Target sequence (a transposase helix-turn-helix domain-containing protein from Cyanophyceae): MRYRQALKMSTSDFKRTYGVSQETFQKMIEVVLKAKIGKRGCHSKLSIPDQILLTLQYLREYRTFFHIAQDWGVHESTAYRIVRRIEDVLIKSEEFRLPSQRQLQKSG

Starting binder sequence (a 77-residue minibinder): DREERERKLREAREELKQKQEEELSALQRLIKVKREAEESGGETEEQKEEIESLRDDAYHASERMSELREEIRKLEQ

Co-folded model of the target and the binder:
Amino acid sequence: MRYRQALKMSTSDFKRTYGVSQETFQKMIEVVLKAKIGKRGCHSKLSIPDQILLTLQYLREYRTFFHIAQDWGVHESTAYRIVRRIEDVLIKSEEFRLPSQRQLQKSG
Amino acid sequence: DREERERKLREAREELKQKQEEELSALQRLIKVKREAEESGGETEEQKEEIESLRDDAYHASERMSELREEIRKLEQ
């Protein structure tokens, strides 16, 4: 499903489809764009938001890379590379690291 | 009156931010578990249970966020 179509979904439908809120998806777009992986990714038949949606679908469902690739019209190896790149960026991002129970005692 | 409304808004917005962080943390952990499973050639039953628990955590955080957004909307009227 393309990014522009996903933006037209209701909040409820988006969460059921991708497993996250639209707010979190927007945050993921910001994080990935800051990492600038799209400049180097020659697999850019899919925009960065599309690559994130593909990755979320993989994480949400029991689908293999074969099935994800069929759904998105890309080669299986391309789907694999996209997912790994997006995952690497998201794991590495400090903006995604949750302080453990706010043990830092910081206001705000 | 007005001070009470602004206090409620501040508290709701703070909880909303906290729930977004919880959703993001659950997603980060989910990615790590699935990556581990793939390196091992598949998901163990223990990993399947953890993945499902993390999906539930993300879902519940997202549902609370929806509730908080509606509360904030009413308070801003």
């Amino acid at each position: 499903m393309r990014y522009r179509q996903a933006l037209k979904m209701s909040t409820s439908d988006f969460k059921r489809t991708y497993g996250v809120s639209q707010e979190t998806f927007q945050k993921m777009i910001e994080v990935v764009l800051k990492a600038k992986i799209g400049k180097r990714g020659c697999h850019s038949k899919l925009s960065i938001p599309d690559q994130i949606l593909l990755t979320l679908q993989y994480l949400r469902e029991y689908r293999t890379f074969f099935h994800i690739a069929q759904d998105w019209g890309v080669h299986e190896s391309t789907a694999y590379r996209i997912v790994r790149r997006i995952e690497d960026v998201l794991i590495k991002s400090e903006e995604f690291r949750l302080p453990s129970q706010r043990q830092l005692q910081k206001s705000g | 009156d007005r001070e009470e409304r602004e206090r409620k808004l501040r508290e709701a917005r703070e909880e909303l931010k906290q729930k977004q962080e919880e959703e993001l943390s659950a997603l980060q952990r989910l990615i790590k578990v699935k990556r581990e499973a793939e390196e091992s050639g598949g998901e163990t039953e223990e990993q399947k249970e953890e993945i499902e628990s993390l999906r539930d955590d993300a879902y519940h955080a997202s549902e609370r966020m929806s509730e908080l957004r509606e509360e904030i909307r009413k308070l801003e009227q």

The site on the target combines nonpolar residues, including Val20, Met28, Leu59, Leu90 and Ile91, with charged ones such as Lys15, Glu23, Arg84, Glu87 and Asp88. In the starting design, binder helix 1 runs from target Ser21 and Thr24, past Leu59, to the target helix that bears Arg84 through Ile91. Binder helix 2 meets target Lys15, Glu23, Leu59 and Arg60. All structures and binding outcomes described here are computed, and none is measured. Each mutant is made from, and compared with, the best design so far, termed the parent sequence. Substitutions always refer to the binder.

Leu24Trp, in helix 1, is predicted to improve binding. The leucine touches target Thr24 and Phe96, and the tryptophan keeps both while also reaching Lys27, Met28, Val31 and Leu90. Its broad indole ring probably fills a largely nonpolar space between target helices that leucine only partly occupies. Nearby, target Phe96 exchanges its contact with binder Gln28 for contacts with binder Gln20 and Glu21. The mutant becomes the parent sequence.

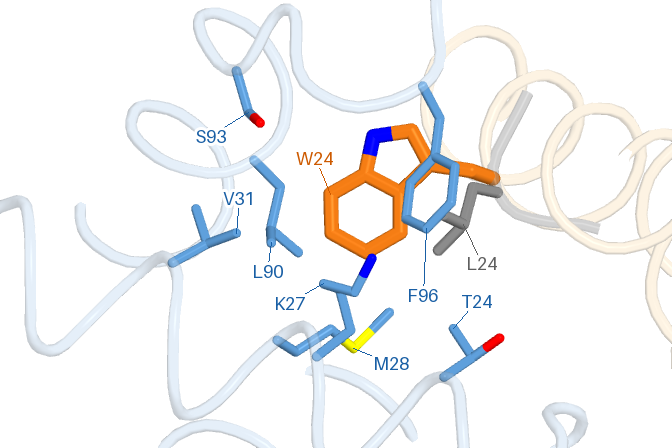
Leu24Trp, with the old side chain in gray, the new one in orange and target residues, including Thr24, Lys27, Met28, Val31, Leu90 and Phe96, in blue. The close-ups each come from a single predicted structure, whose polar contacts are dashed; a bond that most other predictions lack is treated as absent in the text.

With Arg35Lys, further along helix 1, the modelled interface deteriorates. The arginine forms salt bridges with target Glu87 and Asp88, and it lies against target Arg84 despite their like charges, donating a hydrogen bond to that residue's backbone. Lysine merely rests against Glu87. Positive charge alone therefore seems insufficient, perhaps because a single amino group cannot span the partners that a flat guanidinium group reaches. Arg35 is retained.

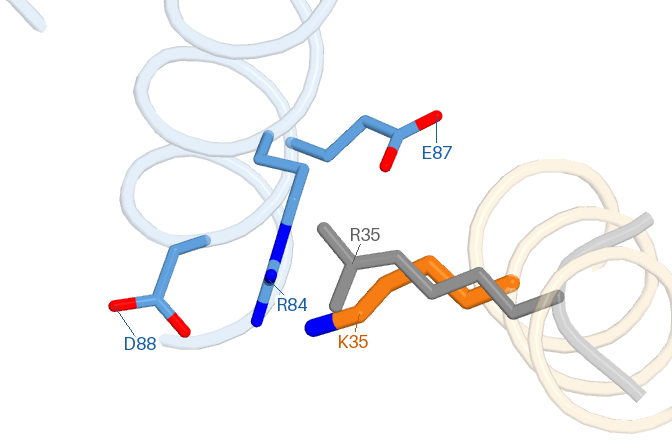
Arg35Lys beside target Arg84, Glu87 and Asp88.

Ile31Val+Arg69Thr performs about as well as the parent sequence in silico. In helix 1, the smaller valine still touches target Leu59, Glu87 and Ile91 but no longer reaches Leu90. In helix 2, threonine gives up the salt bridge between binder Arg69 and target Glu23. Binder Leu27 also shifts from target Val20 to Met28. The lost contacts may be of little value, or the changes may offset one another. Neither substitution is kept.

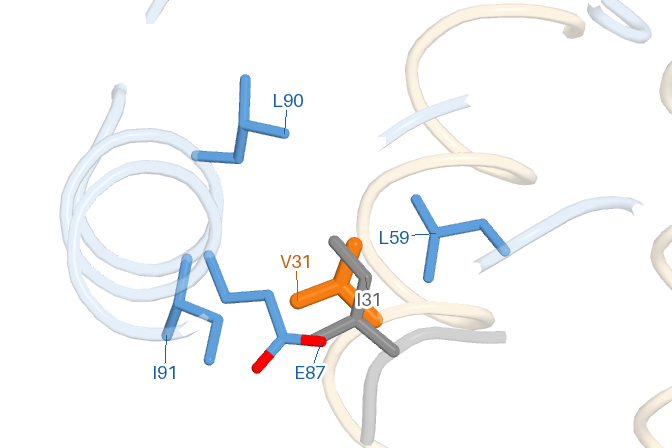
Ile31Val among target Leu59, Glu87, Leu90 and Ile91.

Glu23Gly+Gln28Tyr+Arg35Phe, all in helix 1, is predicted to impair binding severely. The mutant cannot be placed reliably on the target, so only the old contacts can be read. Binder Glu23 hydrogen-bonds to target Ser21 and Thr24, binder Gln28 bonds to the backbone of target Leu90 and Ser93, and binder Arg35 supplies its salt bridges. Removing these polar groups together, while adding a glycine that can loosen the helix, plausibly explains the result, though no single substitution can be blamed. The parent sequence stands.

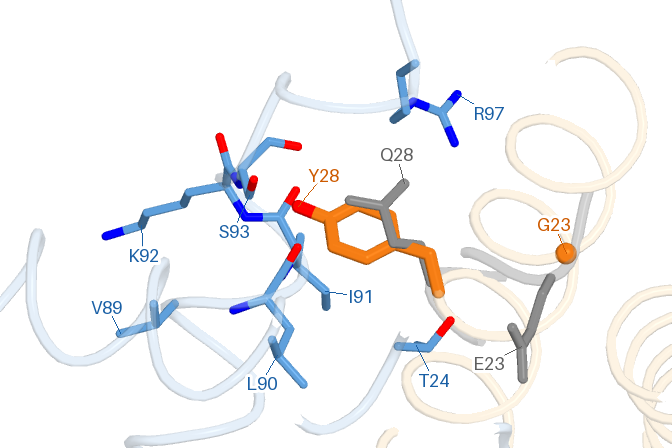
Gln28Tyr and Glu23Gly laid onto the parent pose, near target Thr24, Leu90, Ile91, Ser93 and Arg97.

The Glu21Asp+Arg55Ile mutant underperforms in silico. The shorter aspartate in helix 1 loses the contact with target Phe96. In helix 2, Arg55 lies along target Arg60 and hydrogen-bonds to the backbone of Leu59 and Arg60, whereas isoleucine only grazes them and has no side-chain donor. New hydrogen bonds from binder Lys34 and Ser62 to the target backbone apparently do not compensate. Either substitution could be responsible, and both are dropped.

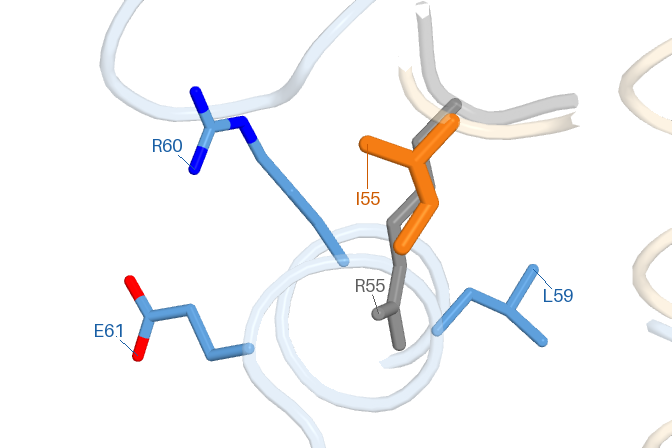
Arg55Ile next to target Leu59, Arg60 and Glu61.

The modelled interface improves with Gln28Leu. This helix 1 position trades hydrogen bonds to the backbone of target Leu90 and Ser93 for packing against Leu90 and Glu94. Binder Leu27 gains target Met28, while binder Gln20, Glu21 and Trp24 all lose touch with target Phe96. A likely reading is that leucine extends the nonpolar face beside Trp24, one helical turn away, and avoids the cost of stripping water from an amide. Leu28 is carried forward with Trp24.

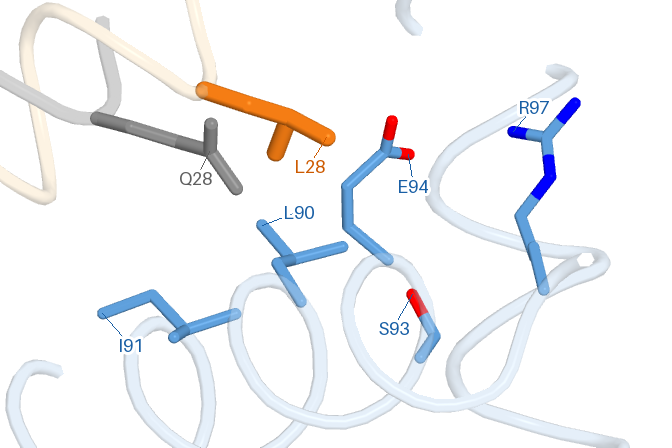
Gln28Leu with target Leu90, Ile91, Ser93, Glu94 and Arg97.

Arg29Glu+Ser62Ile outperforms the parent sequence in silico. Arg29 in helix 1 has no lasting target contact, and the glutamate only brushes target Arg102, although its charge is complementary. In helix 2, isoleucine keeps the serine's contact with target Lys15 and adds Val20, a loop residue that binder Glu23 ceases to touch. Covering that valine with a nonpolar side chain is a reasonable explanation, but the two substitutions are not tested apart. Both enter the parent sequence.

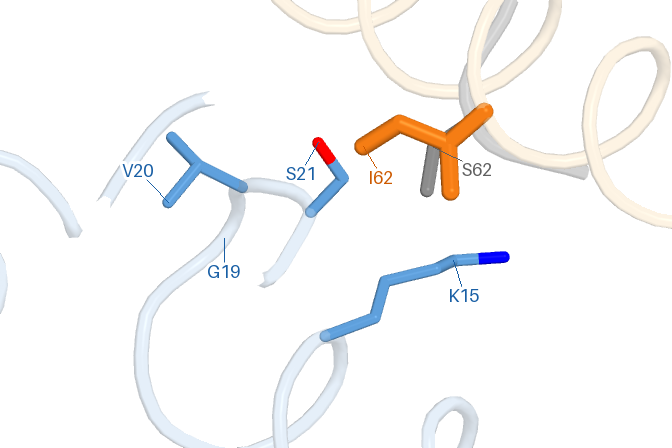
Ser62Ile facing target Lys15, Gly19, Val20 and Ser21.

Arg35Glu is expected to hurt binding greatly. No dependable arrangement of the complex emerges for this mutant. In the parent, the arginine pairs with target Glu87 and Asp88, so a glutamate would both remove those salt bridges and bring a negative charge to an acidic patch. The neighbouring target Arg84 does not appear to rescue the reversal, and the substitution is discarded.

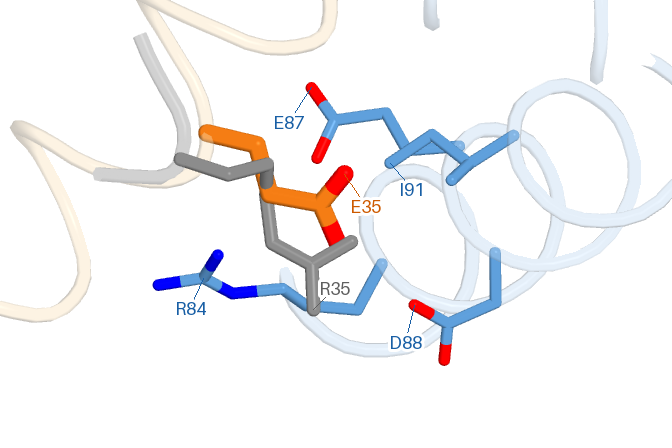
Arg35Glu superimposed on the parent pose, with target Arg84, Glu87, Asp88 and Ile91.

Glu38His+Leu54Ala leaves predicted binding essentially unchanged. Glu38 in helix 1 has a hydrogen bond to target Tyr58 and a salt bridge with Arg84, but also sits near the like charge of Glu87. Histidine replaces all of this with packing against target Phe65, so lost attraction and relieved repulsion may roughly cancel. Position 54 in helix 2 makes no persistent contact as either residue. The mutant is not adopted.

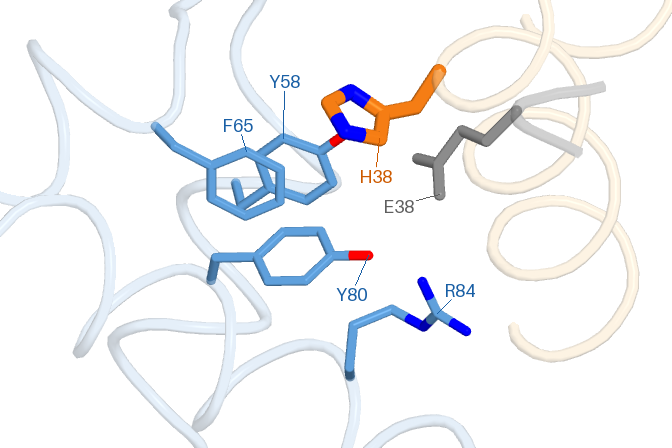
Glu38His near target Tyr58, Phe65, Tyr80 and Arg84.

Ile31Met is predicted to impair binding. Both side chains touch target Leu59 and Glu87, but methionine reaches Leu90 in place of Ile91, and binder Arg35 stops packing against target Glu87. Other contacts are gained, so the contacts alone do not clearly explain the result. The compact, branched isoleucine may fit this spot better than a longer, flexible chain. Ile31 stays.

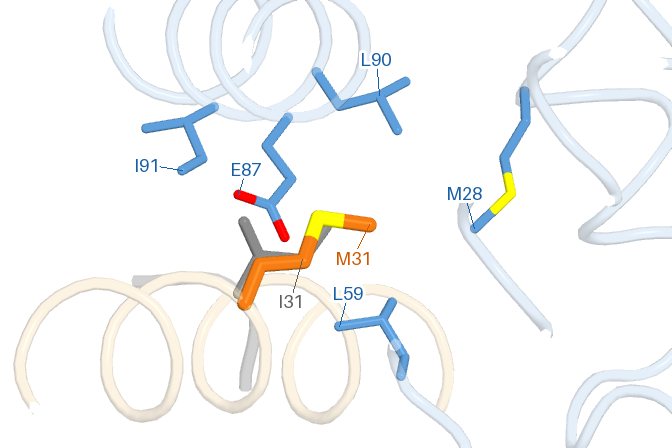
Ile31Met among target Met28, Leu59, Glu87, Leu90 and Ile91.

With Ile31Met+Arg55Met, the modelled interface deteriorates sharply. Met31 again swaps target Ile91 for Leu90. Met55 remains against target Arg60 but cannot make the arginine's hydrogen bond to the Leu59 backbone, and the salt bridge between binder Glu38 and target Arg84 also disappears. The decline exceeds that of Ile31Met alone, which suggests that replacing Arg55 adds a cost in this background. Neither change is kept.

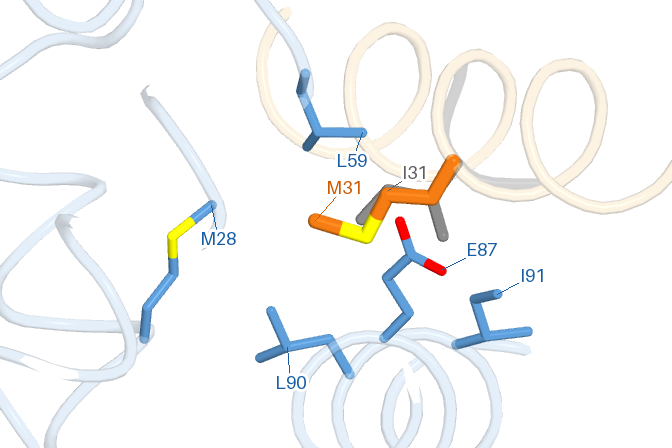
The Ile31Met substitution of the double mutant, with target Met28, Leu59, Glu87, Leu90 and Ile91.

Lys8Arg+Glu14Leu+Glu38His is expected neither to help nor to hurt. Positions 8 and 14, early in helix 1, have no stable target contact before or after substitution. His38 again gives up the polar contacts with target Tyr58 and Arg84 to lie against Phe65, consistent with a roughly even exchange. A hydrogen bond appears between binder Trp24 and target Glu94 without evident net benefit. The parent sequence is unchanged.

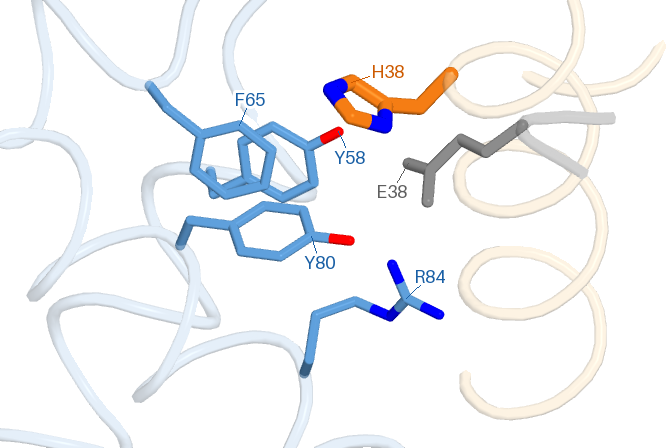
The Glu38His substitution of this triple mutant, beside target Tyr58, Phe65, Tyr80 and Arg84.

Arg35Lys, now made in the parent sequence that carries Leu28, Glu29 and Ile62, underperforms in silico. This time lysine forms a salt bridge with target Asp88, but it lacks the arginine's bridge to Glu87 and its packing against Arg84 and Glu87. The same outcome in two backgrounds supports the inference that this position needs to engage both acidic residues. Arginine remains.

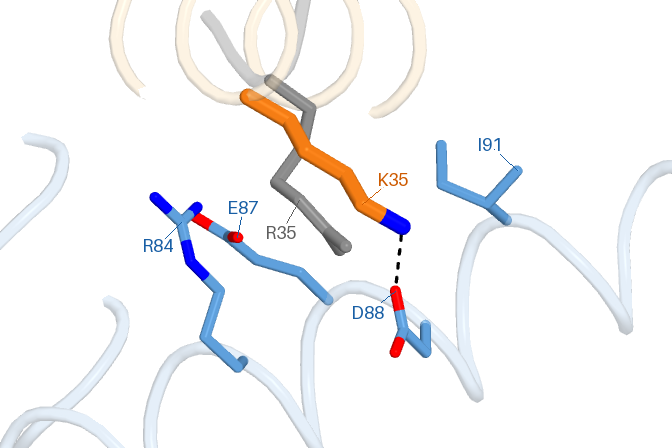
Arg35Lys with target Arg84, Glu87, Asp88 and Ile91.

Glu38His+Tyr59Asp+Arg69Lys is predicted to improve binding. His38 settles against target Phe65 as before. In helix 2, Asp59 preserves the tyrosine's contact with target Lys15 and adds a salt bridge to it, while Lys69 maintains the salt bridge with target Glu23. Binder Trp24 also gains the hydrogen bond to target Glu94. Because the earlier His38 mutants are neutral, the new charge pair at Lys15 is a plausible source of the gain, although no mutant isolates it. All three substitutions are carried forward.

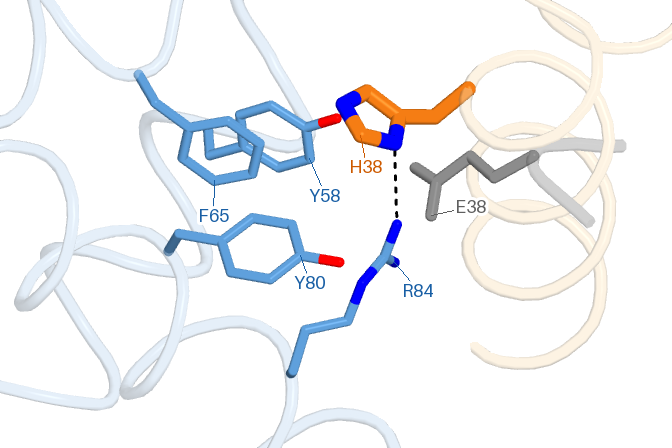
Glu38His shown with target Tyr58, Phe65, Tyr80 and Arg84.

Arg55Met on its own roughly matches the new parent sequence in silico. Methionine keeps the contact with target Arg60 and loses the hydrogen bonds to the backbone of Leu59 and Arg60. Helix 1 may compensate, since binder Leu30 gains target Leu59, binder Ile31 gains target Leu90, and binder Lys34 bonds to the backbone of target Tyr58. Set beside Ile31Met+Arg55Met, this implies that the value of Arg55 depends on the surrounding sequence. The substitution is not adopted.

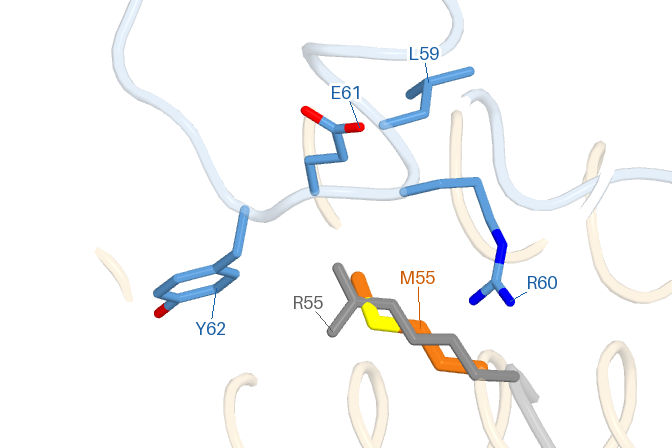
Arg55Met alongside target Leu59, Arg60, Glu61 and Tyr62.

Glu21Trp is expected to hurt binding. The glutamate, on helix 1 at the margin of the interface, makes only glancing contact with target Arg102. Tryptophan lies against target Arg97, and binder Trp24 loses its hydrogen bond to target Glu94. The bulky ring may disturb its neighbour, or an acidic residue may better suit this arginine-bearing stretch of the target. Glu21 is retained.

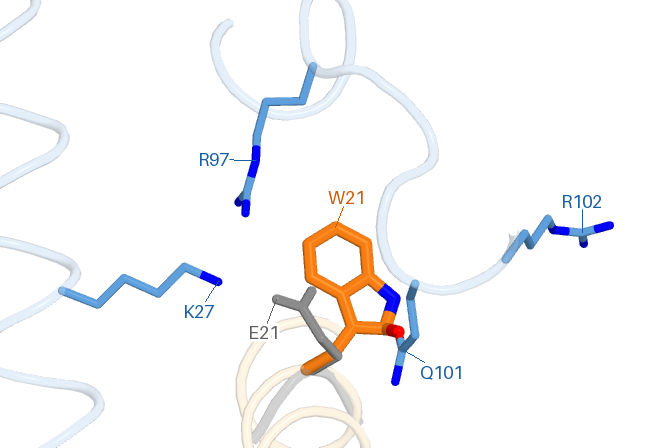
Glu21Trp near target Lys27, Arg97, Gln101 and Arg102.

The Ile62Leu mutant underperforms by a wide margin in silico. Leucine keeps the contacts with target Lys15 and Val20 and adds Ser21. Elsewhere, binder Asp59 gains a salt bridge with target Arg60, and binder Trp24 loses target Val31. These modest differences do not account for so large a decline. One possibility is that moving the side-chain branch alters how the binder seats against the target loop. The parent sequence keeps Ile62.

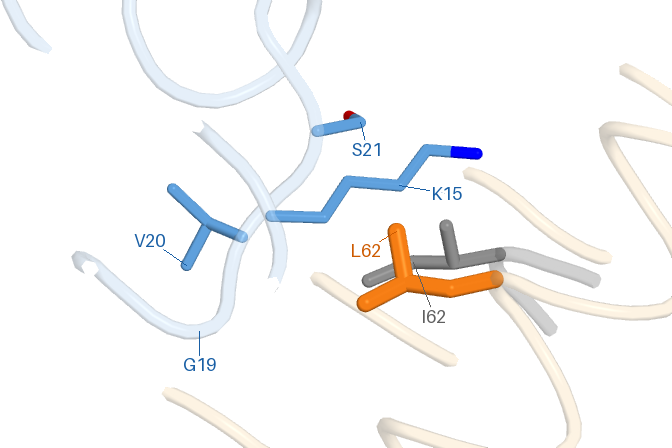
Ile62Leu facing target Lys15, Gly19, Val20 and Ser21.

Glu23Phe+Trp24Leu+Lys34Pro is predicted to impair binding severely. The model gives no trustworthy placement, so the new contacts are unknown. Phenylalanine cannot make the glutamate's hydrogen bonds to target Ser21 and Thr24, and leucine reverses the earlier enlargement at position 24. Proline replaces a lysine that rests on target Tyr58 and Leu59 and, lacking a backbone amide hydrogen, is likely to distort helix 1. Any of these could contribute, and none is kept.

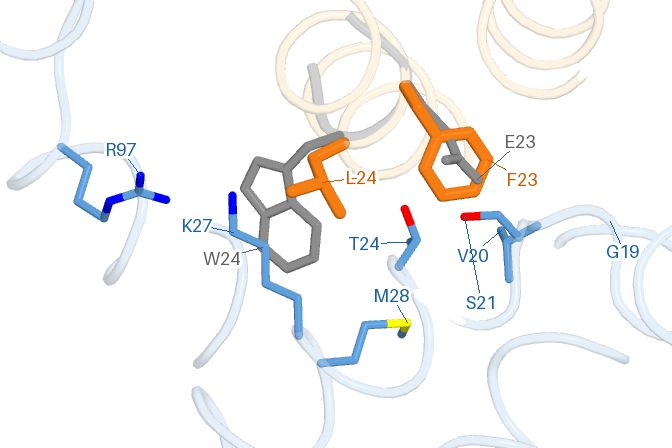
Trp24Leu and Glu23Phe overlaid on the parent pose, with target Val20, Ser21, Thr24, Lys27 and Met28.

With Ile31Thr+Lys34Ala+Arg35Tyr, the modelled interface deteriorates. The more polar Thr31 exchanges target Leu59 for Leu90, and Ala34 loses most of the lysine's packing on target Tyr58 and Leu59. Tyr35 touches target Ile91 but forms no salt bridges. Binder Trp24 also loses target Leu90 and Glu94. The result agrees with the other replacements of Arg35, although the three effects cannot be separated, and the parent sequence stands.

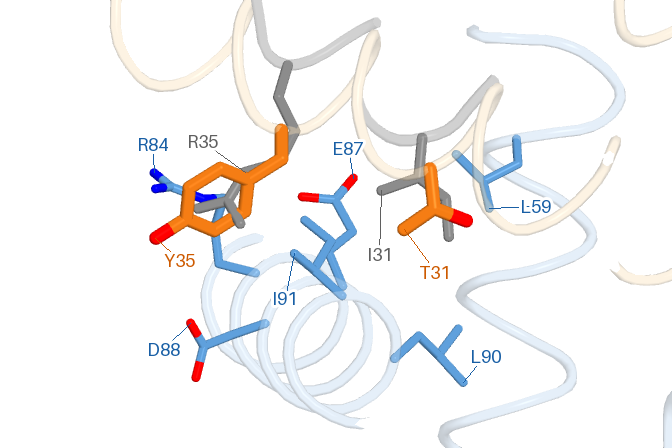
Arg35Tyr and Ile31Thr with target Leu59, Arg84, Glu87, Asp88, Leu90 and Ile91.

The best design overall is Leu24Trp+Gln28Leu+Arg29Glu+Glu38His+Tyr59Asp+Ser62Ile+Arg69Lys. It far outperforms the starting design in silico, and its interface is predicted with confidence.

Final binder sequence: DREERERKLREAREELKQKQEEEWSALLELIKVKREAHESGGETEEQKEEIESLRDDADHAIERMSELKEEIRKLEQ

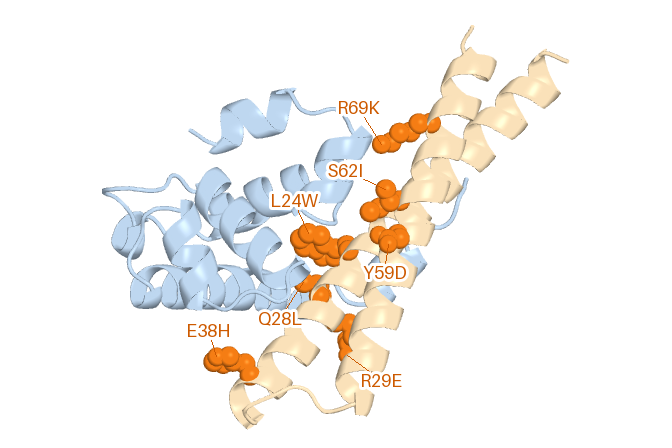
The whole final complex, with the target in pale blue, the binder in pale orange and the side chains that differ from the start as orange spheres.

Against this target, the predictions favor a nonpolar face on binder helix 1 with polar anchors at either end. Position 24 prefers tryptophan to leucine for reaching target Met28, Val31 and Leu90, and position 28 prefers leucine to glutamine beside target Leu90. Position 31 suits a compact, branched hydrophobic residue against target Leu59 and Ile91, with isoleucine retained and valine tolerated in a double mutant. At one end, position 35 calls for arginine, which pairs with both target Glu87 and Asp88. At the other, binder Glu23 hydrogen-bonds to target Ser21 and Thr24, though its contribution, like that of binder Lys34, is never tested alone.

On helix 2, the predictions favor isoleucine at position 62, over target Lys15 and Val20. The best design also places an acidic residue at position 59 opposite target Lys15 and a basic one at position 69 opposite target Glu23, on evidence from combined substitutions only. Binder positions 38 and 69 appear permissive, and position 55 accepts methionine in one background, although arginine is the safer choice.

The changes that the predictions advise against are replacing Arg35, even with lysine and especially with glutamate, and introducing methionine at position 31, tryptophan at position 21 or leucine at position 62. Combinations that strip polar anchors while putting glycine or proline into helix 1 also fare poorly. At positions 31, 35 and 62, keeping the charge or hydrophobic character does not suffice to preserve predicted binding, and side-chain shape appears to matter as well.